Shaping a minibinder for peptidyl-prolyl cis-trans isomerase C

The binder covers a largely hydrophobic surface of peptidyl-prolyl cis-trans isomerase C, formed by strands, loops and short stretches of helix.

The target sequence is: MSKAAARHILVATEAKCLDLKKQIENGTDFAELARKHSTCPSGKQGGALGTFGRGQMVPEFDQVVFSAPVGEVQMVQTQFGYHLVEVTHRAD

The starting binder, a 71-residue miniprotein, is: QSVLETLEELYEEAVEEGYSEEYARDVLEWFRENRRRLRRLMRSRRTARRMFFQMLALAFPSHIPEARRQQ

Backbone model:
């Protein structure tokens, strides 16, 4: 069964999500931005989600986590808002 | 039944199933802060329940209560 580890930042708008993505690309620490800006409770832990299996997350998030290149920050929209997602490890 | 009343029932359901009260409260508050944006989806109790537990899984994916596994 596929497993992944990831971190994410959840915000309400695309504009905010793109702004944070640009800051990360310019060297700002992902975890610091998650603690400051993420609306998800996981933001208190720098956005870290630990390890989880396929099918545990919402479909759009799940698809990105199990297909995106490890270490690349992706933007994805779910019913909860806009996420910046980075897969930190994947095992299959 | 109002969205707020539904959210409080889902909070209680999560705690009864063994989720941390702190985690379930954090998710309840998230939905309270976002309920206007999500109101249309939250009119369905089935959808609201799915979203509530999906947010719990999103925020705390390594914490599956033992009670849920015995169902």
């Amino acid at each position: 069964m596929s497993k992944a580890a990831a971190r994410h930042i959840l915000v309400a708008t695309e504009a905010k999500c793109l702004d944070l993505k640009k800051q990360i690309e310019n060297g700002t620490d992902f975890a610091e931005l998650a603690r400051k800006h993420s609306t998800c409770p996981s933001g208190k832990q720098g956005g870290a989600l630990g390890t989880f299996g396929r099918g545990q997350m919402v479909p759009e998030f799940d698809q990105v986590v199990f297909s995106a290149p490890v270490g690349e920050v992706q933007m994805v929209q779910t019913q909860f808002g806009y996420h910046l997602v980075e897969v930190t490890h994947r095992a299959d | 039944q109002s969205v707020l009343e539904t959210l409080e029932e889902l909070y209680e359901e999560a705690v009864e199933e063994g989720y941390s009260e702190e985690y379930a409260r954090d998710v309840l508050e998230w939905f309270r802060e976002n309920r206007r944006r999500l109101r249309r989806l939250m009119r369905s109790r089935r959808t609201a329940r799915r979203m509530f537990f999906q947010m719990l899984a999103l925020a705390f994916p390594s914490h599956i209560p033992e009670a849920r596994r015995q169902q």

Every structure and outcome here is a computer prediction, with no laboratory measurement behind it. Edits are always to the binder, and each design is compared with the baseline, the best design so far.

Consider tryptophan in place of Arg37, in the second helix: is it worth it? Probably not; binding is predicted to fall. Arginine hydrogen-bonds to the backbone of target Phe80, whereas tryptophan only grazes target Gln79. The binder's Trp30 also loses its hydrogen bond to target Thr39, so the rigid ring may disturb its neighbours too. Arg37 stays.

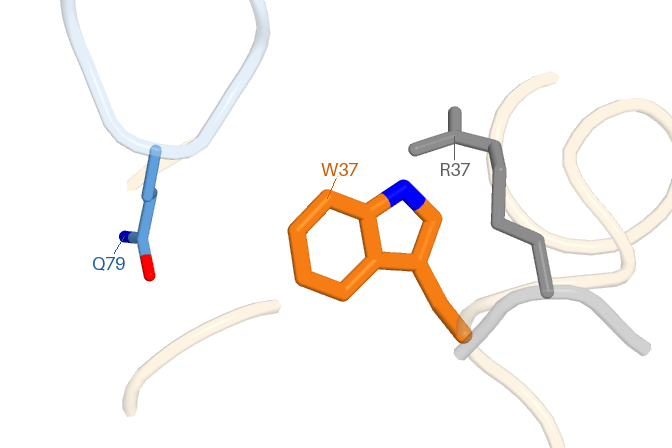
Tryptophan (orange) in place of Arg37 (gray) near target Gln79 (blue), with the old binder laid onto the new pose. These views use one predicted model apiece and draw its polar contacts as dashes; the text follows the consensus of the predictions, so the two can differ.

Is binding enhanced by phenylalanine in place of Gln54, in the third helix, together with isoleucine in place of Pro61, in the following loop? No, the prediction is that it is diminished. Phenylalanine keeps target Val58 and Phe80 and adds Pro59. But where proline lies against target Leu49, Phe52 and Met57, isoleucine holds only Met57. That loss may be responsible, though the edits are not separated. Neither is kept.

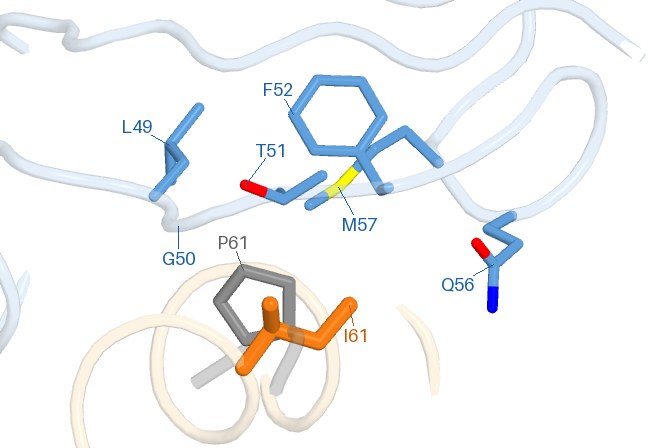
Isoleucine in place of Pro61, with target Leu49, Phe52 and Met57.

Does binding survive lysine in place of Val15 and leucine in place of Met42 intact? Yes, and it is predicted to improve. These positions, in the first and second helices, make no lasting contact with the target before or after, and the binder's Phe31 actually leaves target Phe80. The contacts do not explain the gain. Both edits enter the baseline.

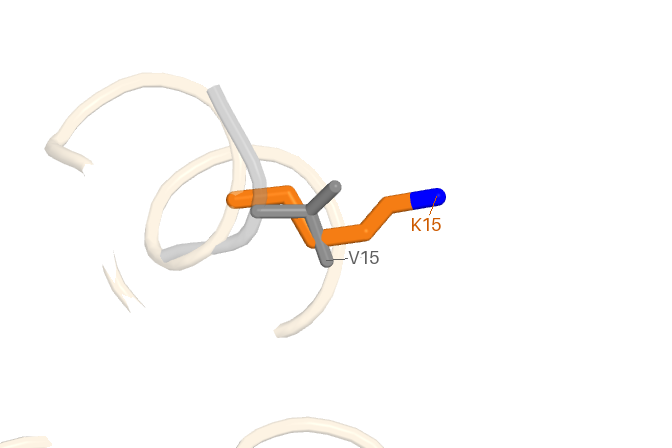
Lysine in place of Val15, with no target residue close enough to draw.

Is this binder improved by glutamate in place of Ser62, in the loop? It appears so in the prediction. Both residues hydrogen-bond to the backbone of target Thr51, but glutamate also rests against target Gly50. Its extra length plausibly lets it lie along that strand while keeping the bond. Glu62 is carried forward.

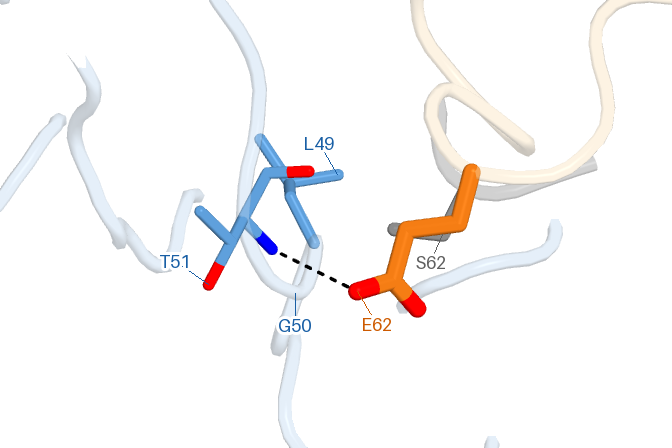
Glutamate in place of Ser62, beside target Leu49, Gly50 and Thr51.

Aspartate in place of Leu41, in the second helix: keep or toss? Either, since modelled binding is about the same. Leucine only brushes target Gln79 and aspartate makes no steady contact, so there is probably little to lose. The baseline retains leucine.

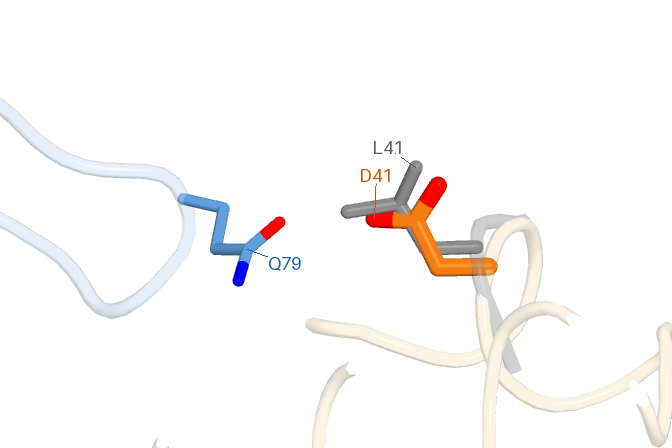
Aspartate in place of Leu41, near target Gln79.

Does glutamine in place of Phe60, in the loop, strengthen the binder's hold? No, predicted binding gets weaker. Phenylalanine sits against target Pro41, a favourable pairing of an aromatic ring with proline, and polar glutamine loses that contact. The binder's Leu58 gains a backbone hydrogen bond to target Ser42, evidently not enough to compensate.

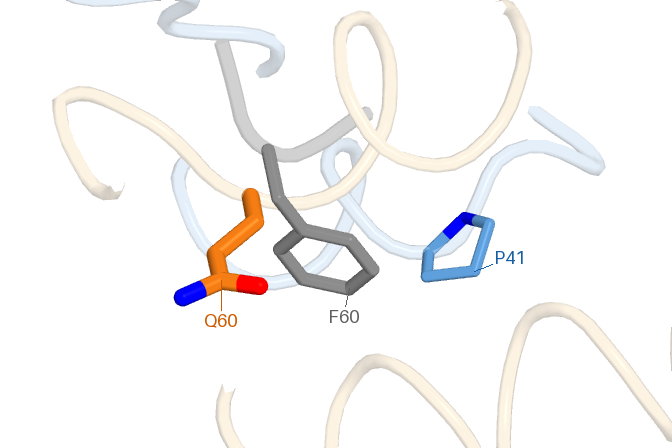
Glutamine in place of Phe60, with target Pro41.

Is valine in place of Phe60 worth having? Probably not; a drop in binding is predicted. Valine is hydrophobic, yet it too loses target Pro41. Taken with glutamine, this suggests that the position needs the reach or flat face of the ring. Phe60 remains.

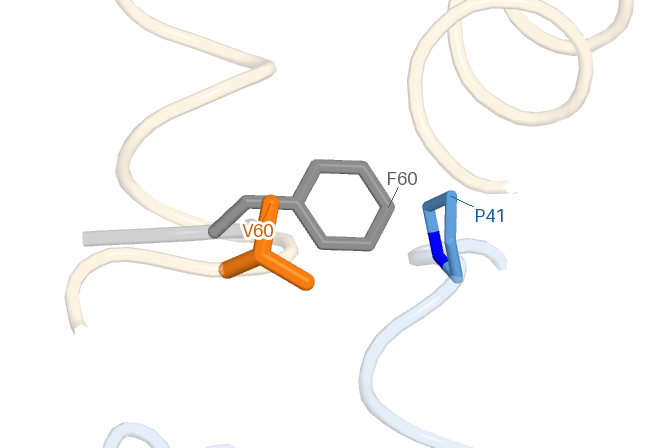
Valine in place of Phe60, with target Pro41.

Is binding enhanced by isoleucine in place of Gln54? No, it is expected to diminish. Isoleucine meets the same target residues, Val58 and Phe80, but the binder's Leu58 and Pro61 both come away from target Met57. The branched side chain may alter how the third helix seats. Glutamine stays.

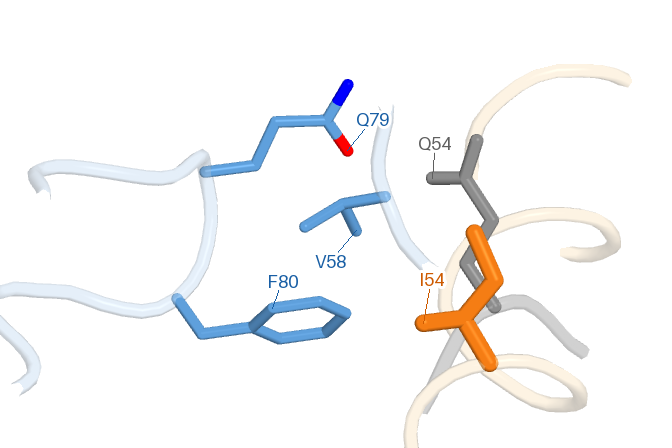
Isoleucine in place of Gln54, with target Val58, Gln79 and Phe80.

Does binding come through arginine in place of Ala57, in the third helix, and serine in place of Glu62 intact? Yes, it is predicted to be roughly unchanged. Alanine scarcely reaches target Gln56 and Met57, while arginine lies against both and hydrogen-bonds to the Gln56 backbone. Serine gives up target Gly50 and Thr51. A gain and a loss may be cancelling, and the baseline stands.

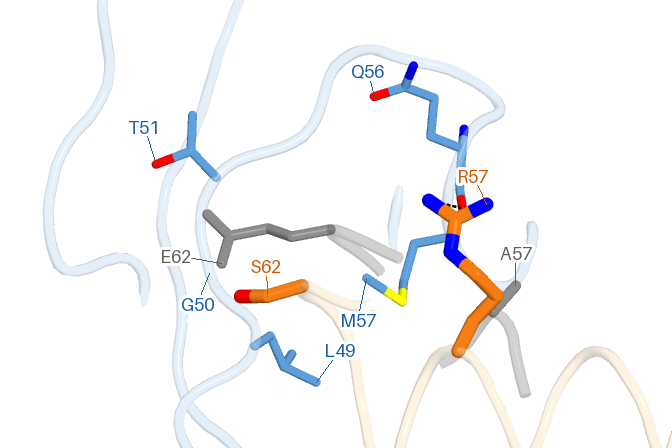
Arginine in place of Ala57 and serine in place of Glu62, with target Gly50, Thr51, Gln56 and Met57.

Is the binder improved by threonine in place of Met51, in the third helix? It appears not; computed binding worsens. Methionine spans target Gln79 and Phe80, while threonine reaches only Phe80. Threonine is shorter and less suited to a helix, and either property could matter. Met51 is retained.

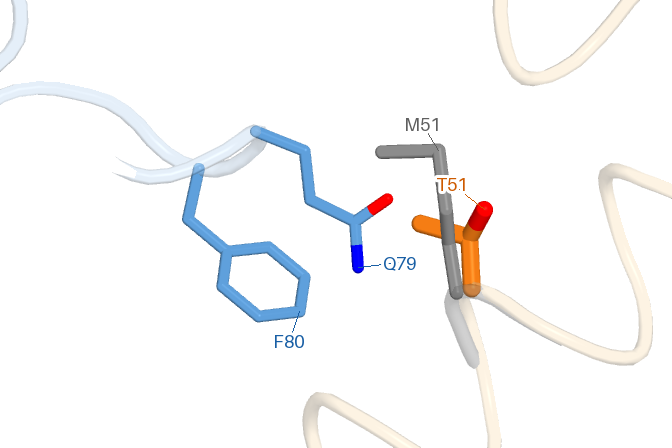
Threonine in place of Met51, with target Gln79 and Phe80.

Keep or toss methionine in place of Arg50, in the third helix, with isoleucine in place of Pro61? Toss; predicted binding is far worse. Arginine and methionine both just skim target Gln79. Isoleucine touches target Leu49, Gln56 and Met57, but loses Phe52 and the backbone hydrogen bond to Gln56 that proline makes in this baseline. Proline's ring may set the loop's shape, although the loss of arginine could also contribute.

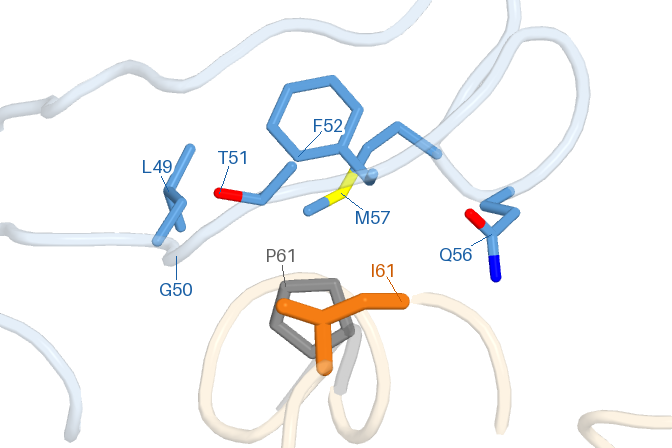
Isoleucine in place of Pro61, with target Leu49, Phe52, Gln56 and Met57.

Do alanine in place of Pro61 and serine in place of Glu62 strengthen the hold? No, the modelled hold weakens. Of proline's target partners, alanine keeps only Phe52. Serine loses target Gly50 and Thr51 and merely grazes Leu49. Both smaller residues leave surface uncovered, so the blame cannot be assigned to one. Neither is adopted.

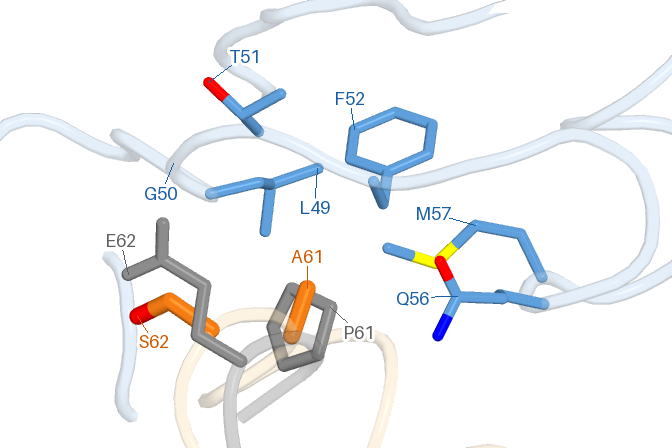
Alanine in place of Pro61 and serine in place of Glu62, with target Leu49, Gly50, Thr51 and Phe52.

Now take phenylalanine in place of Met55, in the third helix: is it worthwhile? Probably, yes; a gain in binding is predicted. Methionine contacts only target Phe80, whereas phenylalanine also reaches Leu10, Cys40 and Pro41. The broad ring seems to fill hydrophobic space that methionine leaves open. Phe55 joins the baseline.

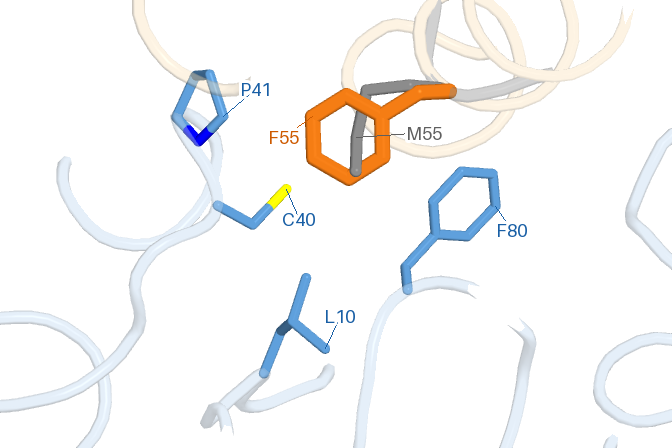
Phenylalanine in place of Met55, among target Leu10, Cys40, Pro41 and Phe80.

Is binding enhanced by methionine in place of Glu62? No, it is computed to decline. Methionine touches target Thr51 but loses the hydrogen bond to its backbone and the contact with Gly50. Length alone seems insufficient, and this exposed backbone probably favours a polar partner. Glutamate stays.

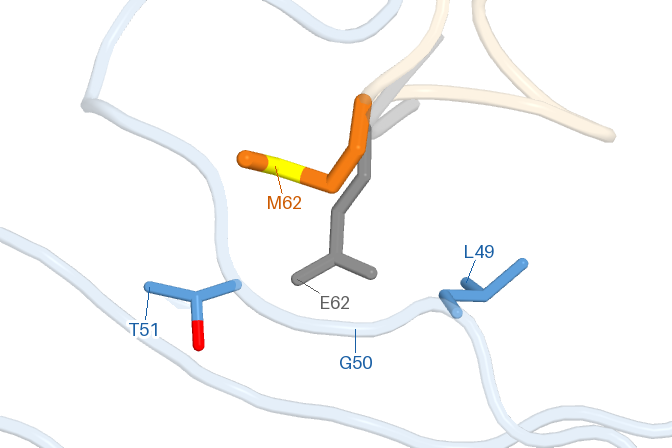
Methionine in place of Glu62, beside target Leu49, Gly50 and Thr51.

Does binding survive leucine in place of Ala57 and lysine in place of Gln71? Yes, essentially intact, by prediction. Like alanine, leucine only brushes target Gln56 and Met57, and the binder's last residue makes no stable contact in either form. The binder's Gln54 and Ile64 lose target Phe80 and Gln56 respectively, at no apparent cost. The baseline is unchanged.

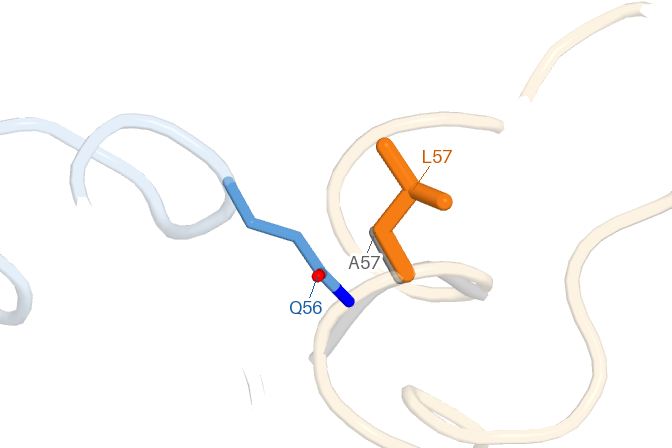
Leucine in place of Ala57, near target Gln56.

Is the binder improved by tryptophan in place of Ala59, at the end of the third helix? It appears not; predicted binding worsens sharply. Alanine tucks against target Pro41. Tryptophan reaches target His8, Met57, Phe61 and His83, among others, but the whole pose shifts. The binder's Gln54 loses target Val58 and Phe80, and its Phe55 loses target Leu10. The large ring apparently finds room only by displacing the binder, so alanine stays.

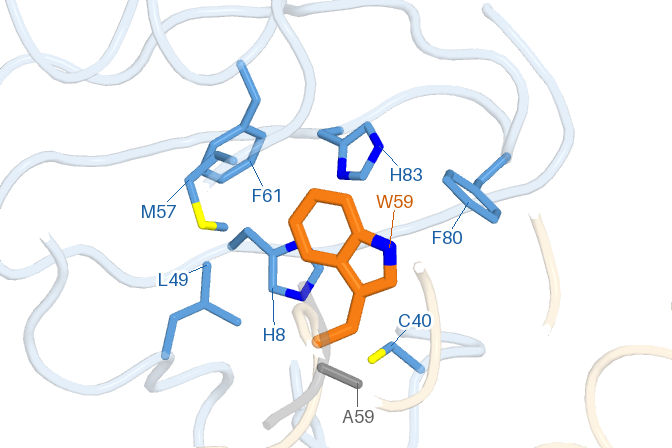
Tryptophan in place of Ala59, among target His8, Cys40, Leu49, Met57, Phe61, Phe80 and His83.

The best design overall carries lysine in place of Val15, leucine in place of Met42, phenylalanine in place of Met55 and glutamate in place of Ser62. Its interface is confidently modelled, and it is predicted to bind far better than the start.

Its sequence is: QSVLETLEELYEEAKEEGYSEEYARDVLEWFRENRRRLRRLLRSRRTARRMFFQFLALAFPEHIPEARRQQ

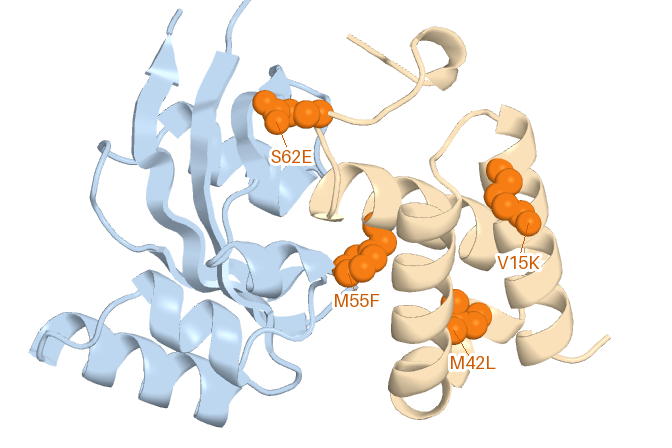
The final complex, with the target pale blue, the binder pale orange and the side chains that differ from the start as orange spheres.

What does this target want? The predictions favour a hydrophobic core, with binder Trp30, Met51, Phe55 and Leu58 gathered around target Phe80, and an aromatic ring at binder position 60 against target Pro41. Around that core they favour polar residues: binder Arg37 and Glu62 bonding to the target backbone at Phe80 and Thr51, and binder Gln54 beside target Val58. Binder Pro61 looks worth keeping against target Leu49, Phe52 and Met57, though it is never edited alone, while binder positions 41 and 57 seem tolerant. The predictions argue against shrinking binder residues 51 or 60, trading the polar residues at 37, 54 or 62 for hydrophobic ones, and forcing a bulky ring into position 59.